Redesigning a minibinder against a DUF4279 protein

The target was a DUF4279 domain-containing protein from Planococcaceae: MSSCTNIYCSLNFVSNEVVDLKEFRKDFQLYERLTWVKGDLQFPEYETSTRLESRITIRSEISENNDGESIINAFFEDLLQKKERLLQLKEIYSGEIFFEIIINLESDDSPIVRLQSPHLAFLTELDATLDSYVYDYKERA

The starting design was a 67-residue minibinder: MADKRITLIPNRADKTTTVSVSDGDKHRTFRIKNFNFYVPDILRAARRALSFSDSLEGVELTIEFRS

Co-folded model of the target and the binder:
Amino acid sequence: MSSCTNIYCSLNFVSNEVVDLKEFRKDFQLYERLTWVKGDLQFPEYETSTRLESRITIRSEISENNDGESIINAFFEDLLQKKERLLQLKEIYSGEIFFEIIINLESDDSPIVRLQSPHLAFLTELDATLDSYVYDYKERA
Amino acid sequence: MADKRITLIPNRADKTTTVSVSDGDKHRTFRIKNFNFYVPDILRAARRALSFSDSLEGVELTIEFRS
Repeated sequence: MSSCTNIYCSLNFVSNEVVDLKEFRKDFQLYERLTWVKGDLQFPEYETSTRLESRITIRSEISENNDGESIINAFFEDLLQKKERLLQLKEIYSGEIFFEIIINLESDDSPIVRLQSPHLAFLTELDATLDSYVYDYKERA
Repeated sequence: MADKRITLIPNRADKTTTVSVSDGDKHRTFRIKNFNFYVPDILRAARRALSFSDSLEGVELTIEFRS
């Protein structure tokens, strides 16, 4: 059985305001499955299932191996080129930014994630938090 | 090239993280009660622990996930 440890990351923008998704789609390819506007129904059959805040998710490619370094670096380089736009949107919508690293772990892999100084500076400028999640296939299968 | 390193080793069982900070021959290790990280706070703690300059030049953050 081949290894299927994979790594991806996302930048998540959360706001207590109704946001105009077109303003985000101008510059970013959104992960639409995890993108919604305050007031959207989470469950169509329940009128009380409204989202309490807006969330915009921008997601990286998913690595096919446990080495996600090139995926993470490419994602940061793309976001860095759009830093001023992110800061502008953060101010307009009073947004909070969460950066997530997701690891779907296979077997006994021990993945390592490295962030370089330009990436740390970028996250610091965004006033971001960094979350990491490990999902172990042994525990799910 | 990183000459300053911050290593985070999360422990999912007790929801703590071991923080190892190194700058050349100097290093310190401590624990925090978090599994998610507000990046400015981590950098501030690292600077206090080793008197890093205000510059992020040469700093690398590593997260080690132990199976």

The site spanned two target strands, around V113 and L130, and a helix carrying S117, L120 and T124. Binder residues 59 to 65 paired backbone to backbone with the target stretch from P111 to S117, while binder F37 and V39 paired with target L130 and A128. All structures and binding outcomes here were computed, and none was measured. Each step made one replacement in the incumbent, the best design up to that point.

Step 1. S67E in the binder was expected to lower affinity for the target. The terminal serine had only grazed target L105, D108, D109 and S110, and the glutamate variant could not be placed with confidence. Repulsion from the two aspartates was a plausible cause, though there was no reliable structure to support it. The serine stayed.

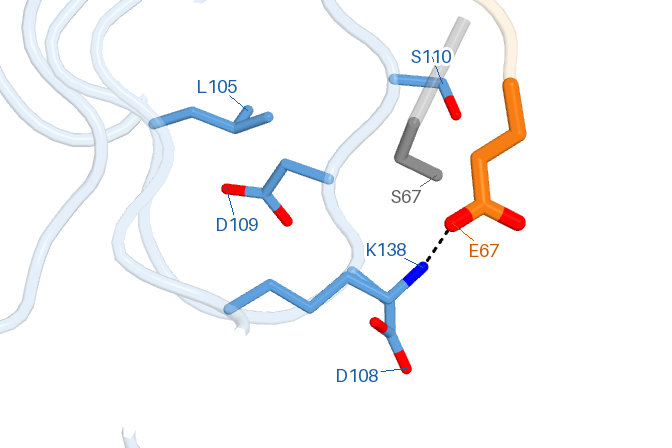
Binder S67E near target L105, D108, D109 and S110, with the old side chain in gray, the new one in orange and target residues in blue. Dashes in these pictures mark polar contacts in a single prediction; the text follows the consensus of the predictions, so the two can differ.

Step 2. In the model, L43V left the binder about as sticky toward the target as before. The leucine, in the binder's first helix, had brushed target L120 and T124, and the smaller valine settled against L120. Binder V39 gained a contact with target T124 while binder Y38 lost one with T129, apparently an even trade. The incumbent stood.

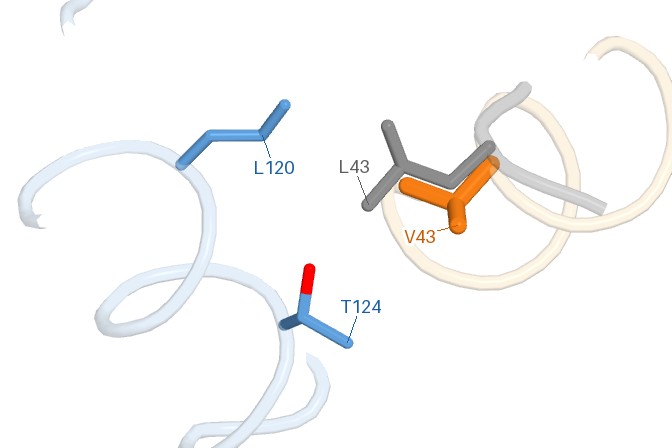
Binder L43V beside target L120 and T124.

Step 3. Y38K, in a loop of the binding region, was predicted to favor binding. The tyrosine had hydrogen-bonded to target D127 and lain against D127, A128 and T129. Lysine formed salt bridges with target E96 and D127, plus a hydrogen bond to the D127 backbone. A positive charge seemed to suit this acidic patch better than a ring did, and K38 was carried forward.

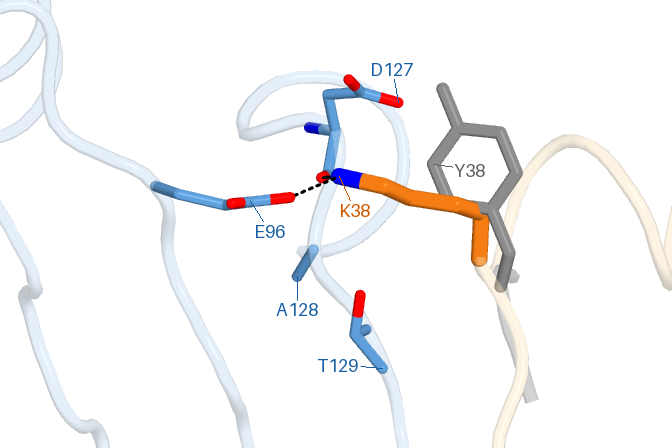
Binder Y38K with target E96, D127, A128 and T129.

Step 4. F65M, just past the binder's last strand, was expected to weaken affinity. The phenylalanine had nestled among target I103, P111, V113, S132 and V134. Methionine kept the backbone bond to P111 and most of that packing but lost V113. A flexible chain probably filled this largely hydrophobic pocket less well than a flat ring, and the replacement was dropped.

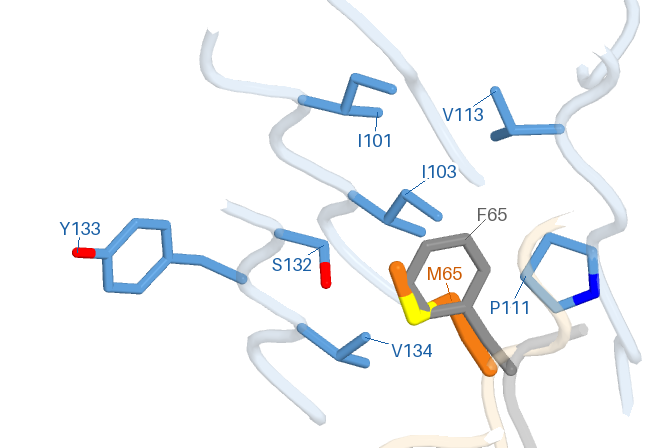
Binder F65M among target I103, P111, V113, S132 and V134.

Step 5. R12F made the modelled binder stickier toward the target. In the incumbent, this loop arginine had formed a salt bridge with target D131 and a hydrogen bond to the S132 backbone. Phenylalanine exchanged both for packing against S132 and V134, and binder L43 gained contact with target L120. Covering this surface was apparently worth more than the polar bonds, so F12 joined K38 in the incumbent.

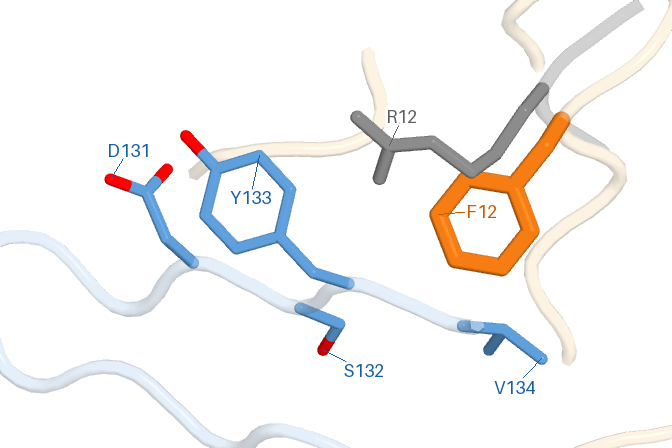
Binder R12F alongside target D131, S132, Y133 and V134.

Step 6. A13R had an essentially neutral influence on predicted binding. Although this loop position was next to binder F12, neither alanine nor arginine made a lasting contact with the target, which probably explained why the added size and charge mattered so little. The alanine was retained.

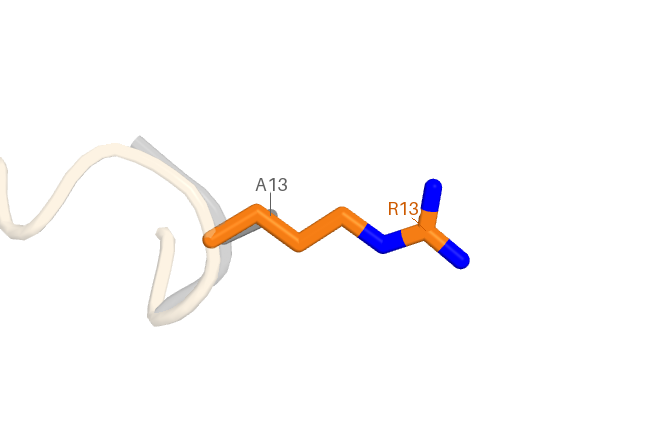
Binder A13R, with no target residue near enough to be drawn.

Step 7. F65Y in the binder was expected to raise affinity for the target. Tyrosine preserved the ring's contacts with target I103, P111, V113, S132 and V134, along with the backbone bond to P111, and added a hydrogen bond to S132. Its hydroxyl seemed to find a polar partner at no cost in packing. Y65 was carried forward with F12 and K38.

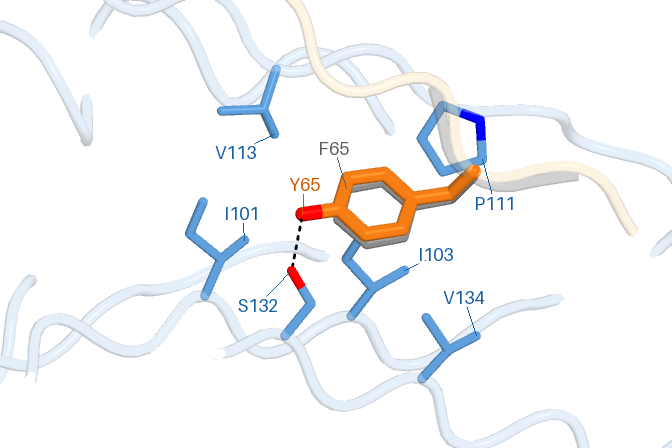
Binder F65Y among target I103, P111, V113, S132 and V134.

Step 8. By computation, V59K rendered the binder far less sticky. The valine, in the binder's last strand, had paired backbone to backbone with target S117. Lysine kept another hydrogen bond to S117 but lost that pairing. Binder E60 also stopped packing against target Q116, and binder N36 lost its hydrogen bond to target D131. Valine favors strand geometry, so the long, charged replacement may have unsettled this end of the strand. It was discarded.

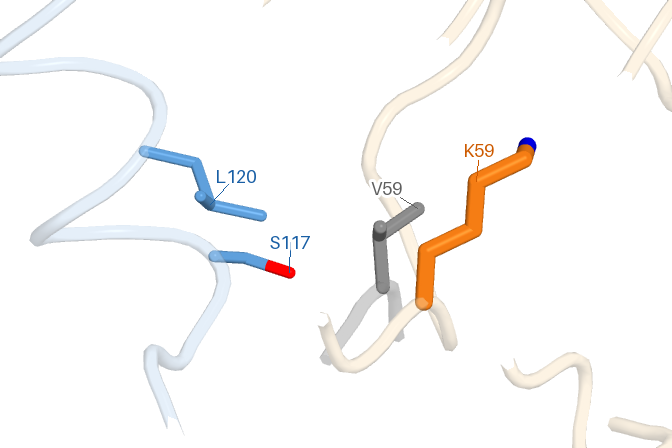
Binder V59K near target S117 and L120.

Step 9. E60Q, one place along that strand, was predicted to have little influence on binding. Glutamine still leaned on target R114 and hydrogen-bonded to Q116, but gave up the glutamate's salt bridge to R114 and its packing against Q116. The bond from binder N36 to target D131 also disappeared. These contacts therefore looked dispensable, and the incumbent kept E60.

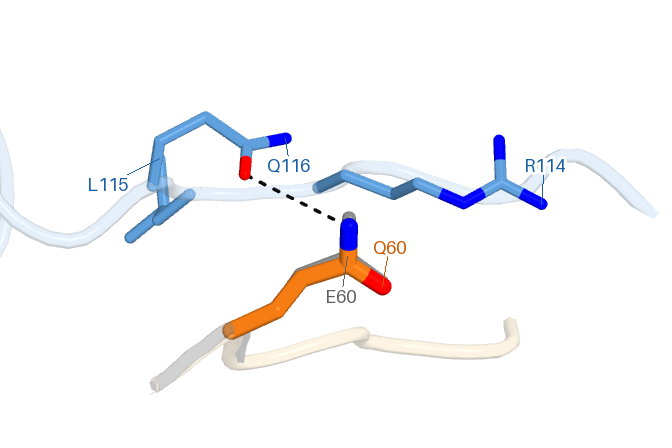
Binder E60Q beside target R114, L115 and Q116.

Step 10. Y65R in the binder was expected to lower affinity sharply. Arginine abandoned the tyrosine's pocket and its bonds to target P111 and S132, reaching instead to L105, the D109 backbone and a salt bridge with D136. Binder F12 lost its hold on target S132 and V134, and binder I63 shifted from target L130 to I101 and S132. The new contacts evidently could not make up for the missing ring. Y65 stayed.

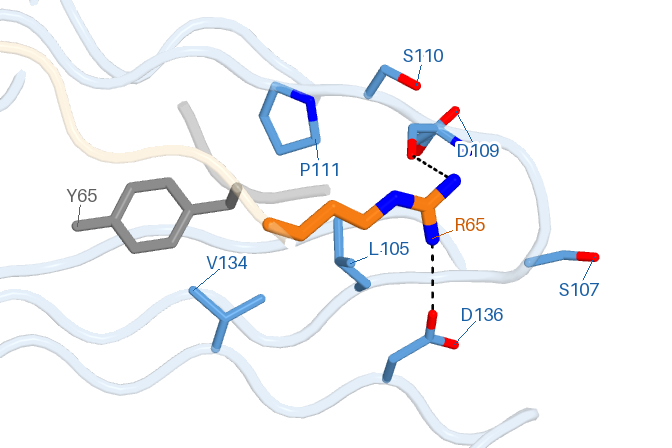
Binder Y65R with target L105, D109, P111, V134 and D136.

Step 11. In the model, E57D made the binder neither noticeably more nor less sticky. Both glutamate and the shorter aspartate only skimmed target S117 from a binder loop. With the charge preserved and so little contact at stake, there seemed little to gain or lose, and the incumbent was unchanged.

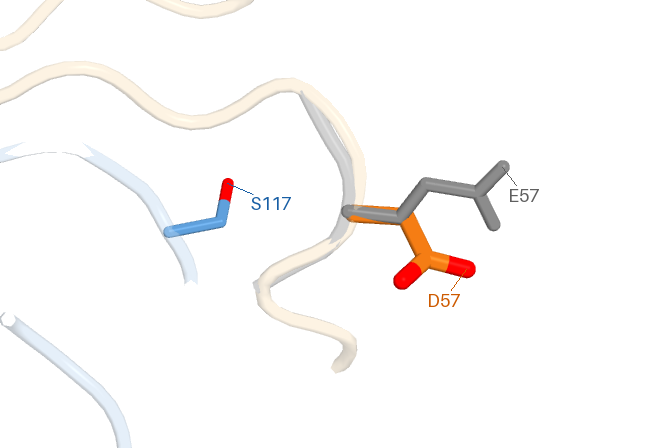
Binder E57D near target S117.

Step 12. K38A within the binding region was predicted to disfavor binding strongly. The lysine had held target D127 through a salt bridge, packing and a hydrogen bond to its backbone, whereas alanine made no stable contact. The losses spread: binder V39 no longer paired with target A128, binder P40 left target T124, and binder F12 left target S132. Lysine thus appeared to anchor its neighbors too, and it was kept.

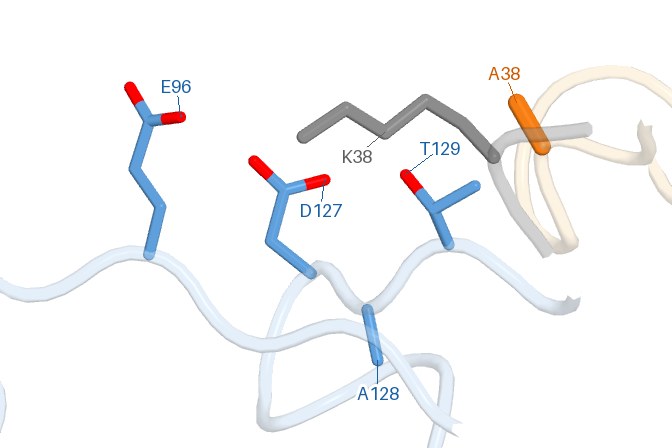
Binder K38A with target E96, D127, A128 and T129.

Step 13. L61I, in the middle of the binder's last strand, was expected to reduce affinity. Leucine had rested against target L115 and L120. Isoleucine kept L120 and the backbone bond to L115 but no longer packed against L115, while binder V59 picked up a contact with target L120. Since the two side chains are isomers, the likely issue was shape, with isoleucine branching closer to the backbone. Leucine remained.

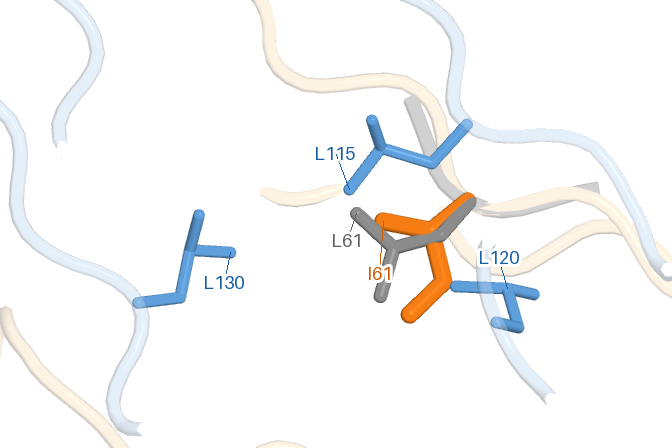
Binder L61I among target L115, L120 and L130.

Step 14. F12L left the modelled binder much less sticky toward the target. Phenylalanine had covered target S132 and V134, but leucine reached only V134, and binder I63 lost contact with target L130. Hydrophobic character alone seemed insufficient here, with the breadth of the ring probably making the difference. The incumbent kept F12.

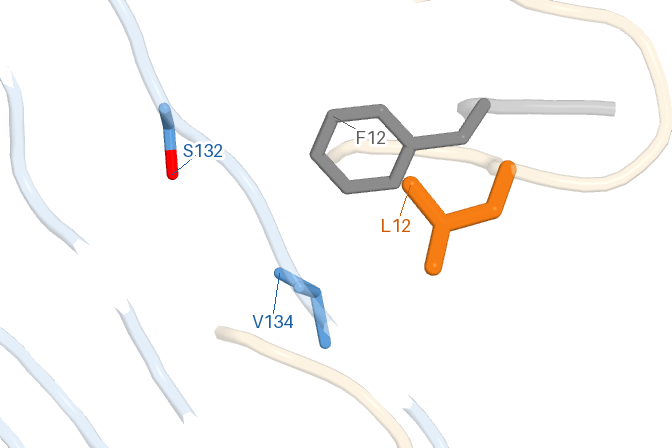
Binder F12L beside target S132 and V134.

Step 15. R66Q, near the binder's C terminus, was computed to be roughly neutral for binding. The arginine had made only glancing contact with target S110, and glutamine found no consistent partner. This side chain appeared to contribute little to the interface, and the replacement was not adopted.

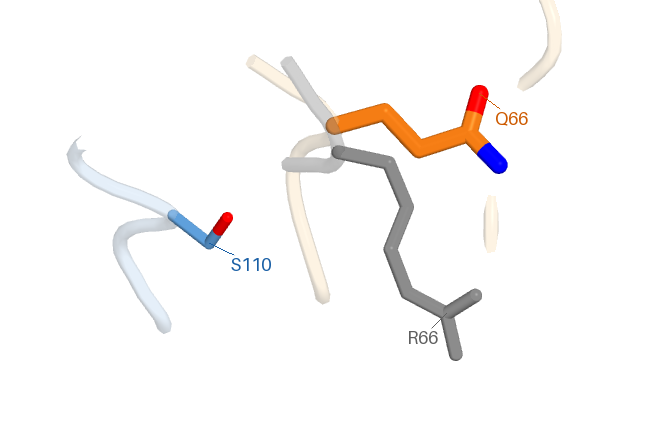
Binder R66Q near target S110.

Step 16. L56V, in the loop before the binder's last strand, was expected to leave affinity largely intact. Valine kept the backbone hydrogen bond to target S117 and the contact with A121, but lost L120. Elsewhere, binder I63 came away from target L130, while binder F35 settled against target L130, D131 and S132. The gains and losses may have cancelled, and L56 stayed.

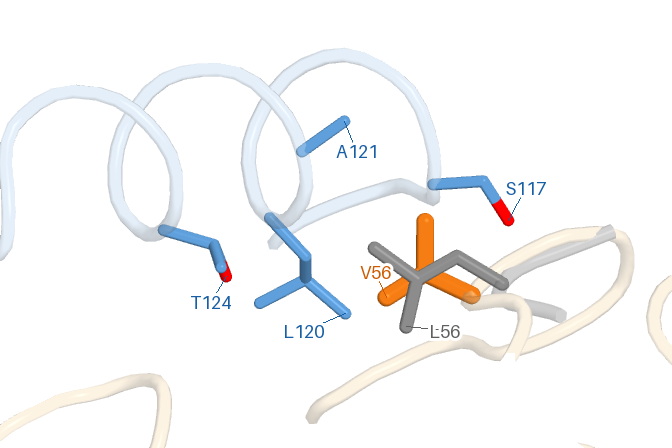
Binder L56V with target S117, L120, A121 and T124.

Step 17. T62V made no real difference to the binder's predicted stickiness. The threonine, in the last strand, had lain against target R114, while the similarly sized valine only brushed I112, V113 and R114. Binder R5 came close to the like charge of target R114, and binder N36 lost its bond to target D131. The contacts did not explain why these changes cost so little. The incumbent stood.

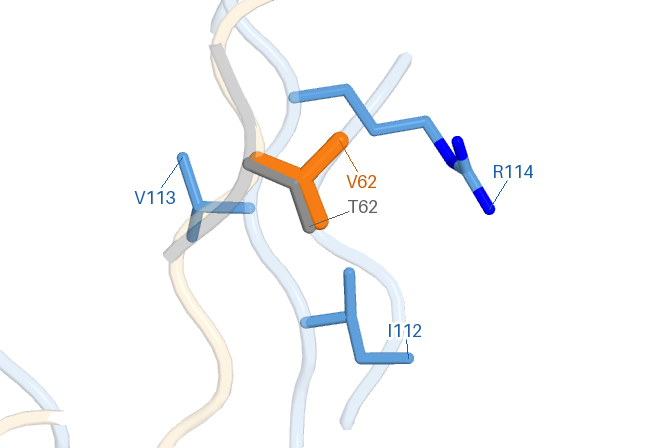
Binder T62V alongside target I112, V113 and R114.

Step 18. L61R within the binding region was predicted to disfavor binding heavily. Leucine had paired with the backbone of target L115 and packed against L115 and L120, but the arginine variant yielded no trustworthy bound structure. The cost of burying a charge among those leucines was the likely reason, and L61 was retained.

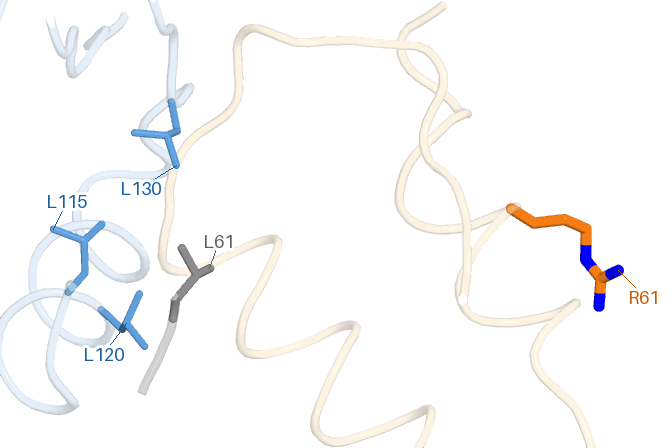
Binder L61R, laid onto the earlier design's pose, with target L115, L120 and L130.

The best design overall combined R12F, Y38K and F65Y. It had a confidently modelled interface and was predicted to bind far better than the starting design.

Its sequence was: MADKRITLIPNFADKTTTVSVSDGDKHRTFRIKNFNFKVPDILRAARRALSFSDSLEGVELTIEYRS

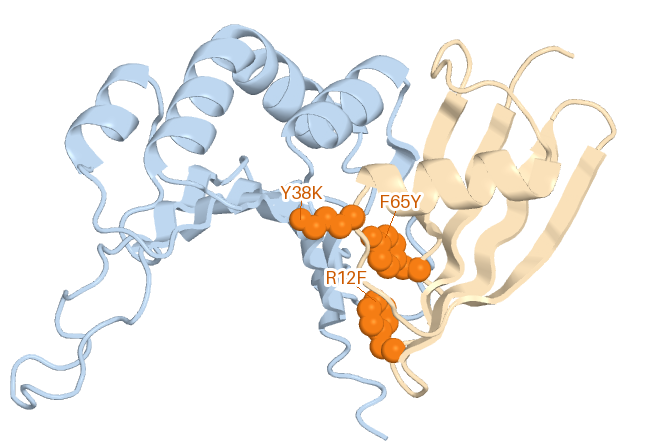
The whole final complex, with the target in pale blue, the binder in pale orange and the side chains that differ from the start as orange spheres.

Taken together, the predictions favored a binder that paired its backbone with both target strands and supported that pairing with a few well-matched side chains. At binder position 65 they favored an aromatic ring in the pocket around target I103, V113 and V134, best of all a tyrosine able to bond to S132. At position 12 they preferred phenylalanine, lying across target S132 and V134, to arginine or leucine. At position 38 they favored lysine against target D127. Along the binder's last strand, leucine at 61 suited target L115 and L120, and valine at 59 preserved the pairing with target S117.

The changes to avoid, by the same predictions, were a long positive side chain at binder position 59, 61 or 65, loss of the ring at 12 or 65, trimming K38 to alanine, isoleucine at 61, and glutamate at 67 beside the target's acidic loop. Binder positions 13, 43, 56, 57, 60, 62 and 66 each tolerated the one replacement tried, without a clear predicted gain. Positive charge was favored where it met target D127, while the target's hydrophobic patches called for uncharged side chains of closely fitting shape.